# Editing a nanobody against FeoA

The target is FeoA from Rhodospirillales: MDQQVKIDTLTLADLCPEQQGEIVKIETEDGVFKRRMQSLGVVSGTAVTLDRSAPLGDPRIYSLMGYSLGLRNAEARQIRIRLK

The starting nanobody, numbered sequentially along its chain: EVQLVESGGGVVQPGGSLRLSCAASGFTFSEHRMYWYRQAAGIERELIASISLGGSTTYVDSVKGRFTISRDNSENTMYLQMNSLRAEDTGLYYCAKARIIYALGPPPPEPRLYWGQGTLVTVSS

This is the structural model for those sequences.
């Protein structure tokens, strides 16, 4: 019986400023949120960088190849990434 | 409101150099990634360089090693040093700032980028 191969369990909330990740998938029960993120280009394979987080932690501002996306911490935790 | 004013364009010979400036106002410059785009006749605007809040830079392959983006947050100004210019670099050069789009906010307004009016660079003999 094969063990599940460990994969990157990181989310957008785990990026540090200037650090880049690649979108793996959106893990949410909120279908409206998921469709909105996909329409904004948050899809598997998209490169994303954290530009900054507010001093109070919300929102986090990411760059996705020519535009900026503001996410709250709870939203960012729903988006899995891999580093690099 | 957000204003971006490019300057420093002109006519130069192949192999020459120019330094472009982008004066920014209407936002907290130091908190934003900034971009240079260019547009040649008959072609869509293309991103050529970006610089992060902390000064990390990216370049498209066609300008790597020839162009250097930099910023001076105390003067709210971004620069593009262009060396070893080629005829293919001729075009209108824009600085840009992205609008922030929020996940649960209203539909994003268009355009998703703010730009200046551009500064013309002409490379010809």
């Amino acid at each position: 019986m094969d063990q599940q191969v460990k994969i990157d369990t990181l989310t957008l909330a785990d990026l540090c400023p200037e650090q880049q990740g690649e979108i793996v998938k959106i893990e949410t029960e909120d279908g409206v949120f998921k469709r909105r993120m996909q329409s904004l280009g948050v899809v598997s394979g998209t490169a994303v960088t954290l530009d900054r987080s507010a001093p109070l932690g919300d929102p986090r501002i990411y760059s996705l190849m020519g535009y900026s996306l503001g996410l709250r911490n709870a939203e960012a935790r729903q988006i899995r990434i891999r580093l690099k | 409101e957000v204003q971006l004013v490019e300057s420093g364009g002109g006519v130069v010979q192949p192999g020459g150099s120019l330094r472009l400036s982008c004066a920014a106002s209407g936002f907290t410059f130091s908190e934003h990634r900034m971009y240079w785009y260019r547009q040649a006749a008959g072609i869509e605007r293309e991103l050529i360089a970006s610089i992060s809040l902390g000064g990390s830079t990216t370049y498209v392959d066609s300008v790597k090693g020839r162009f250097t983006i930099s910023r001076d947050n105390s003067e709210n100004t971004m620069y593009l040093q262009m060396n070893s210019l080629r005829a293919e670099d001729t075009g209108l050069y824009y600085c840009a700032k992205a609008r922030i789009i929020y996940a649960l906010g209203p539909p994003p307004p268009e355009p998703r980028l703010y730009w200046g009016q551009g500064t013309l660079v002409t490379v010809s003999s």

All structures and binding outcomes here are computed predictions, not measurements.

## 1. Arginine 112 to asparagine

Changing arginine 112 to asparagine, in the binder's CDR3 loop, is predicted to be harmful. Arg112 only grazes the target's Leu40 and Tyr67, yet with the shorter side chain the nanobody cannot be placed reliably. Such light contacts do not explain the loss. The starting design remains the template, the best design so far.

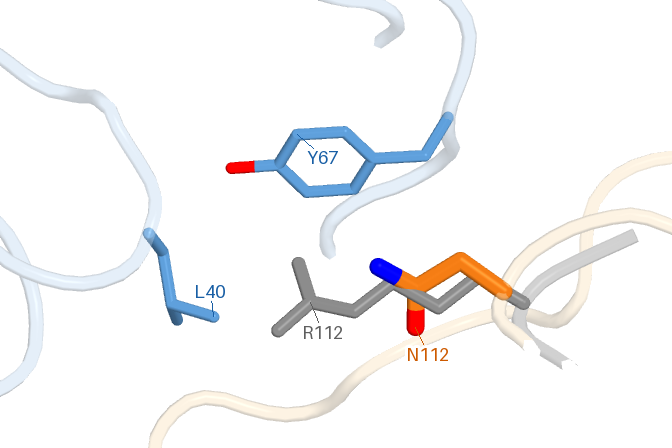
Arginine 112 (gray) to asparagine (orange), with target residues Leu40 and Tyr67 in blue. Each close-up shows one of several predicted models, with close polar atoms joined by dashes; the description keeps to bonds found in a majority of the models.

## 2. Arginine 33 to asparagine

In CDR1, arginine 33 to asparagine is strongly disfavored by the calculation. Arg33 lies against the target's Asp51, forms a salt bridge with it and hydrogen-bonds to target Ser63. Asparagine has neither the charge nor the reach, which probably accounts for the loss, although this candidate yields no dependable structure to inspect.

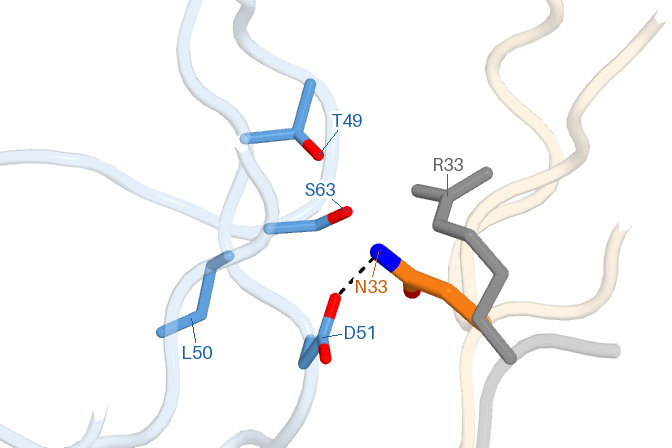
Arginine 33 to asparagine, near target Thr49, Asp51 and Ser63.

## 3. Isoleucine 100 to proline

The modelled interaction gets weaker on changing isoleucine 100 to proline in CDR3. Ile100 rests on the target's Ile61 and Ser68, whereas proline merely brushes Ser68. The binder's Tyr102 picks up contact with Ile61, but apparently too little to replace the branched hydrophobic side chain.

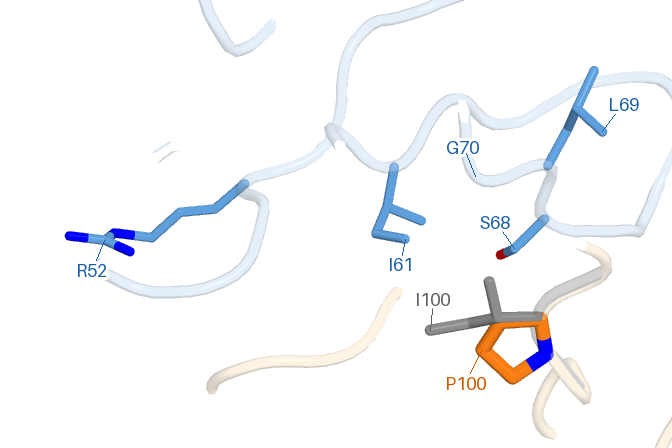
Isoleucine 100 to proline, beside target Ile61 and Ser68.

## 4. Isoleucine 101 to histidine, tyrosine 102 to phenylalanine

This candidate pairs isoleucine 101 to histidine with tyrosine 102 to phenylalanine, and is predicted to be very harmful. In the template, Ile101 sits against the target's Leu40 and Tyr67 while its backbone hydrogen-bonds to a target strand at Ser68 and Gly70. Binder Tyr102 covers target Pro59 and Gly70.

The edited nanobody has no trustworthy placement. Histidine may be too polar for the hydrophobic patch, or the tyrosine hydroxyl may matter; the two effects cannot be separated.

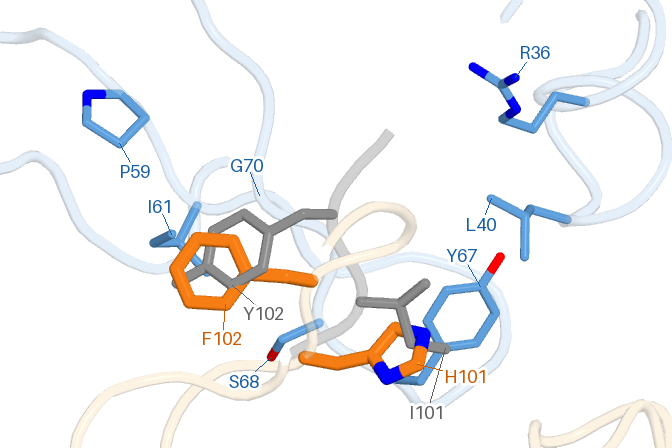
Isoleucine 101 to histidine and tyrosine 102 to phenylalanine, among target Leu40, Pro59, Tyr67 and Gly70.

## 5. Leucine 53 to aspartate

The calculation disfavors leucine 53 to aspartate in CDR2. Leu53 leans on the target's Asp51 and Arg52. Aspartate keeps the Arg52 contact and adds hydrogen bonds to target Ser53, but leaves Asp51, perhaps because like charges repel. Elsewhere, binder Glu31 loses its backbone hydrogen bond to Arg52, and binder Ile101 comes off target Tyr67. New hydrogen bonds do not necessarily pay for the contacts they displace.

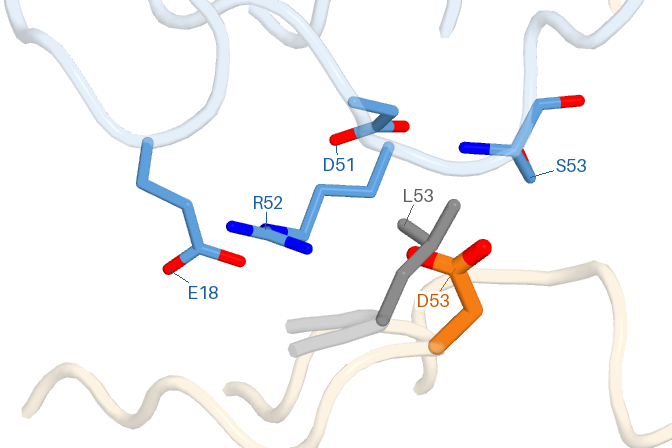
Leucine 53 to aspartate, with target Asp51, Arg52 and Ser53.

## 6. Tyrosine 102 to arginine

With tyrosine 102 to arginine, the modelled interaction gets much weaker. The template's ring offers a broad, flat face to the target's Pro59 and Gly70. A flexible, charged side chain is plausibly a poor match for that uncharged surface, but the resulting complex is too uncertain to show where it goes.

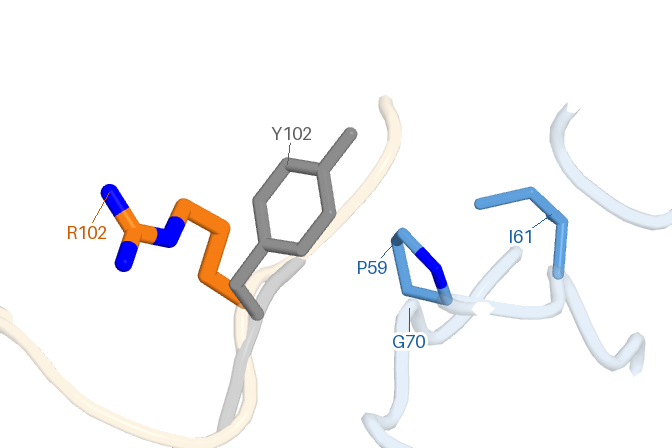
Tyrosine 102 to arginine, by target Pro59, Ile61 and Gly70.

## 7. Tyrosine 102 to leucine

At the same position, tyrosine 102 to leucine is predicted to be very harmful. Again no reliable arrangement emerges. Leucine is nonpolar, so hydrophobicity alone seems insufficient at the target's Pro59 and Gly70; tyrosine's size, flatness or hydroxyl may be needed.

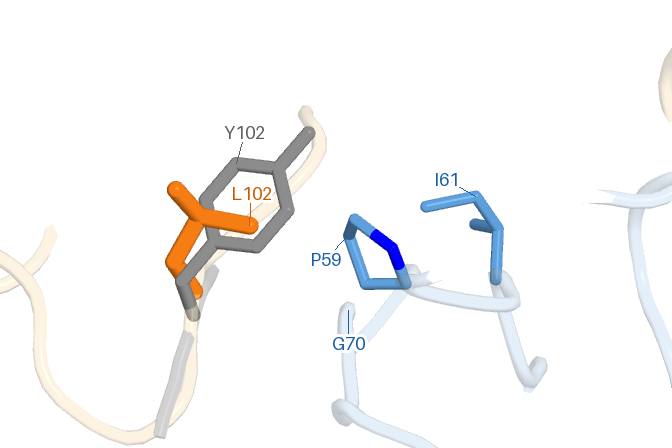
Tyrosine 102 to leucine, shown with target Pro59, Ile61 and Gly70.

## 8. Leucine 53 to proline

Editing leucine 53 to proline is predicted to be harmless, leaving the design about where it was. Proline stays against the target's Asp51 and gives up leucine's contact with target Arg52, which suggests that contact is dispensable in this setting. With no clear gain, the template keeps leucine.

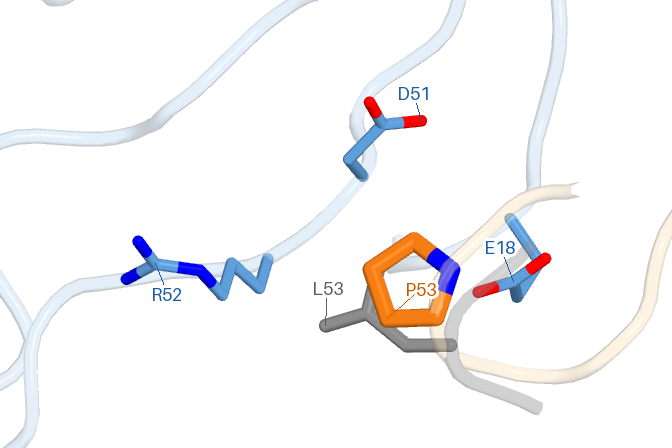
Leucine 53 to proline, near target Glu18, Asp51 and Arg52.

## 9. Leucine 104 to histidine, leucine 113 to threonine

Together, leucine 104 to histidine and leucine 113 to threonine are favored by the calculation. Leu104 lies against Glu75 in a target helix. Histidine keeps that contact, adds a hydrogen bond to Glu75 and reaches target Arg72. Binder Tyr102 also settles onto target Ile61, and the backbone of binder Gly105 bonds to target Arg36.

Binder position 113 hardly meets target Gly66 with either side chain. A polar ring among charged neighbors is therefore a tempting explanation, but neither edit is tested alone. Both enter the template.

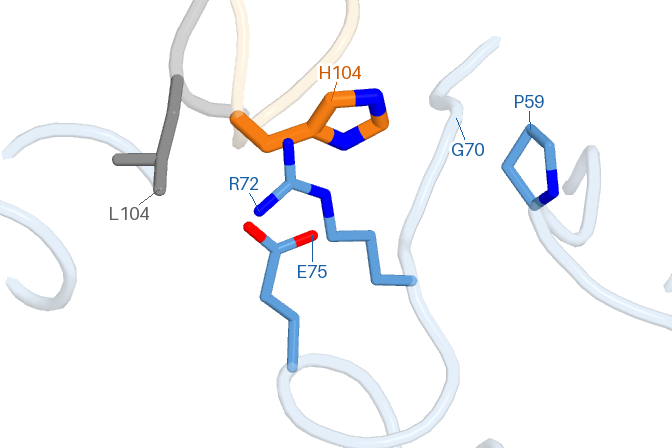
Leucine 104 to histidine and leucine 113 to threonine, with target Arg72 and Glu75.

## 10. Glycine 54 to leucine

The modelled interaction gets stronger with glycine 54 to leucine in CDR2. Glycine, having no side chain, scarcely reaches the target's Glu18, while leucine rests against it. Binder Glu31 also gains packing against target Arg52. The nonpolar stem of a glutamate can support a hydrophobic neighbor, so leucine may be filling unused space. The edit is carried forward.

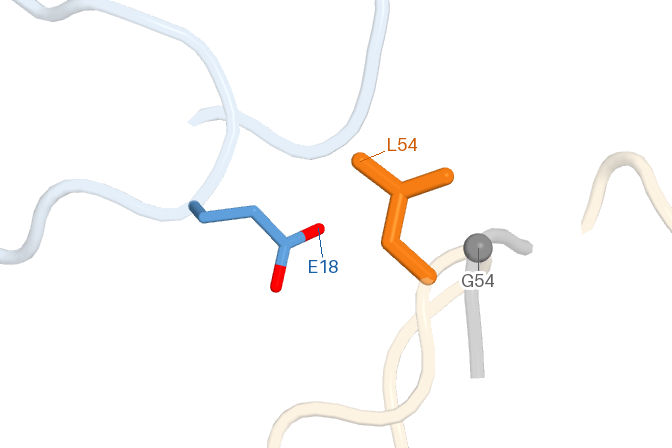
Glycine 54 to leucine, next to target Glu18.

## 11. Alanine 103 to tyrosine

Alanine 103 to tyrosine, in CDR3, is heavily disfavored by the calculation. Ala103 tucks against the target's Met37, with backbone hydrogen bonds to target Arg36 and Gly70. Tyrosine touches more of the target, adding packing with Phe33, Arg36 and Glu75, but the backbones of binder residues 102, 103 and 105 all lose their bonds to Arg36. The bulky ring probably disturbs a close fit between loop and helix.

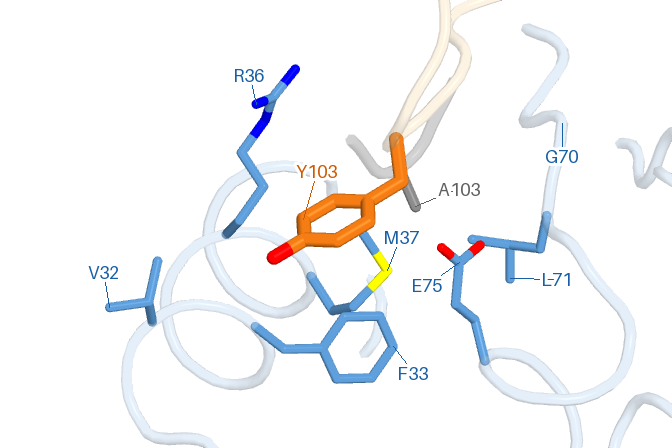
Alanine 103 to tyrosine, amid target Phe33, Arg36, Met37 and Glu75.

## 12. Arginine 112 to tyrosine

Switching arginine 112 to tyrosine makes the modelled interaction much weaker. In the current template Arg112 lies against the target's Tyr67, and tyrosine does the same. The losses appear elsewhere: binder Glu31 stops packing against target Arg52, and binder Pro106 loses a backbone hydrogen bond to target Arg36. These hint at a shifted fit, without fully explaining so large a drop.

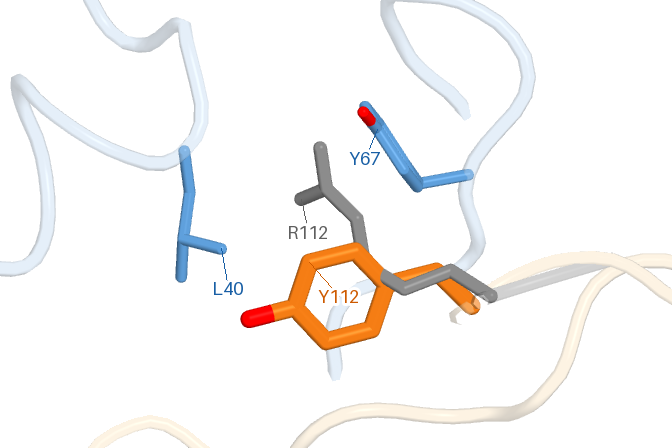
Arginine 112 to tyrosine, alongside target Leu40 and Tyr67.

## 13. Proline 106 to aspartate, proline 108 to glutamine

Combining proline 106 to aspartate with proline 108 to glutamine is predicted to be harmful. The backbone of Pro106 bonds to the target's Arg36, and Pro108 skims target Arg36 and Leu40. Neither replacement holds a lasting contact.

Earlier in CDR3, Arg99 gains a backbone bond to target Ser68 and Ile101 regains target Tyr67, while Ala98 and Ile100 come off target Tyr67 and Ile61, respectively. Proline restricts the backbone, so one or both of these prolines may hold the loop in shape.

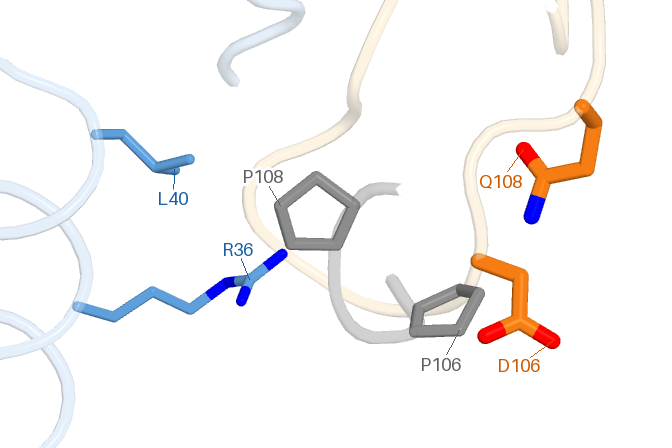
Proline 106 to aspartate and proline 108 to glutamine, near target Arg36 and Leu40.

## 14. Glycine 105 to lysine

Changing glycine 105 to lysine is predicted to be helpful. Both residues hydrogen-bond to the target's Arg36 through the backbone, and the lysine side chain finds no partner of its own. Binder Pro107 now rests on Arg36, although binder His104 lets go of target Glu75 and binder Glu31 loses packing with target Arg52.

This mixed exchange does not clearly explain the gain; replacing a flexible glycine may steady the loop. The candidate becomes the template.

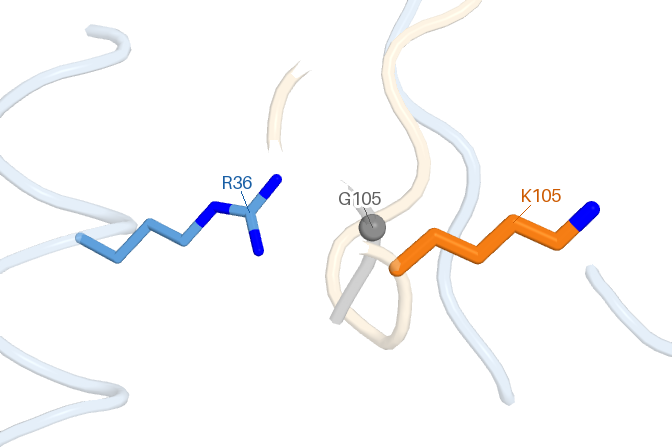
Glycine 105 to lysine, beside target Arg36.

## 15. Serine 52 to leucine

The calculation strongly disfavors serine 52 to leucine in CDR2. The binder's Ser52 hydrogen-bonds to the target's Glu18, whereas a leucine side chain can only lean on it. The backbones of binder Leu53 and Leu54 bond to Glu18 instead, but binder Arg33 loses its salt bridge to target Asp51, and binder Pro107 leaves target Arg36. The extra bulk seems to upset the surrounding polar network.

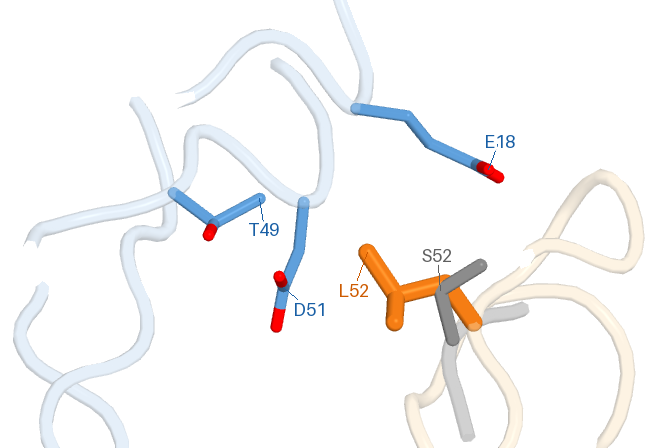
Serine 52 to leucine, with target Glu18, Thr49 and Asp51.

## 16. Leucine 53 to proline

Applied to the current template, leucine 53 to proline is predicted to be very harmful. Both residues sit against the target's Asp51 and Arg52, so the contacts offer no explanation. The same edit is tolerated in candidate 8, where its neighbor is Gly54. Glycine may accommodate proline's constrained backbone better than Leu54 does, though the template has changed in CDR3 as well.

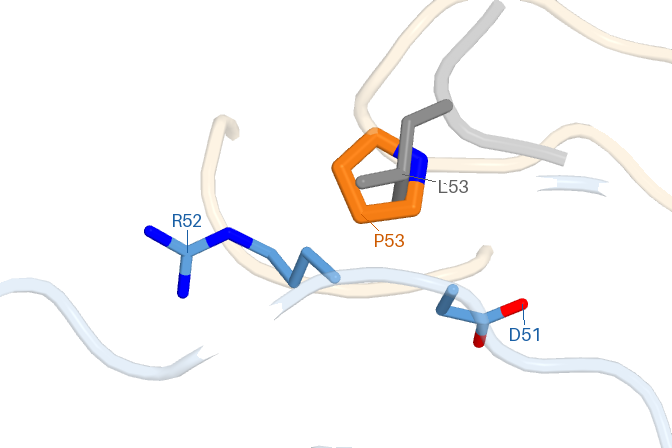
Leucine 53 to proline, next to target Asp51 and Arg52.

## 17. Tyrosine 102 to asparagine

Tyrosine 102 to asparagine leaves the modelled interaction far weaker. The backbone hydrogen bond to the target's Arg36 survives, but packing against target Pro59, Ile61 and Gly70 disappears, and binder Pro107 comes away from Arg36. As with arginine and leucine here, the likely problem is the missing tyrosine ring.

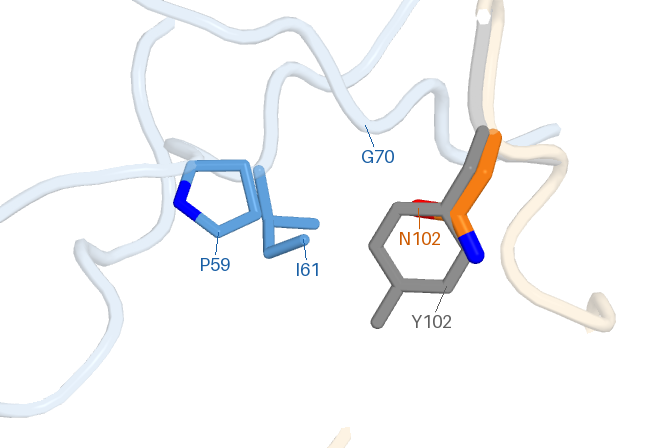
Tyrosine 102 to asparagine, near target Pro59, Ile61 and Gly70.

## What FeoA wants from a binder

The best design is candidate 14, which the calculation favors by a wide margin over the start. It carries glycine 54 to leucine, leucine 104 to histidine, glycine 105 to lysine and leucine 113 to threonine.

Its sequence: EVQLVESGGGVVQPGGSLRLSCAASGFTFSEHRMYWYRQAAGIERELIASISLLGSTTYVDSVKGRFTISRDNSENTMYLQMNSLRAEDTGLYYCAKARIIYAHKPPPPEPRTYWGQGTLVTVSS

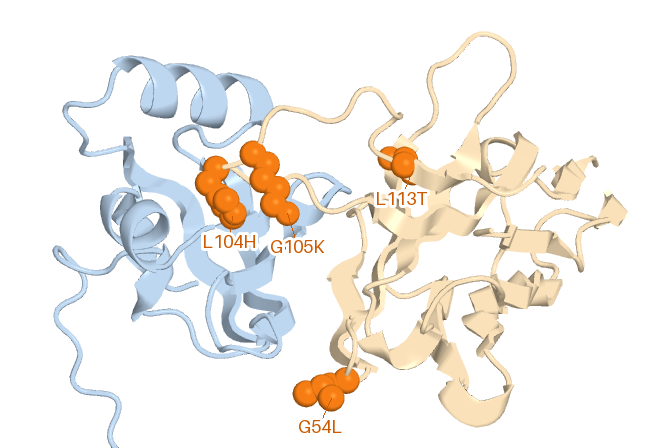
The final complex, with FeoA in pale blue, the nanobody in pale orange and side chains that differ from the start as orange spheres.

The predictions favor a CDR3 whose backbone bonds to the target's strand at Ser68 and Gly70 and to its helix at Arg36. Along that loop, they prefer hydrophobic Ile100 against target Ile61, tyrosine at 102 over target Pro59, Ile61 and Gly70, and small Ala103 beside target Met37. Binder Ile101 covers target Leu40 and polar His104 meets target Arg72, although neither position is tested alone. Lysine is preferred to glycine at 105, and arginine at 112 to either alternative tried.

In the other loops, the predictions favor a long, positive Arg33 facing target Asp51 and a small hydrogen-bond donor, Ser52, facing target Glu18. Leucines at binder positions 53 and 54 supply the packing around them.

The edits to avoid, by these predictions, are added bulk at binder positions 52 and 103, a negative charge at 53, proline at 100, replacement of Tyr102 and removal of Pro106 and Pro108 together. Proline at 53 is tolerated only in the starting design, so an edit that looks harmless needs checking again once the template changes.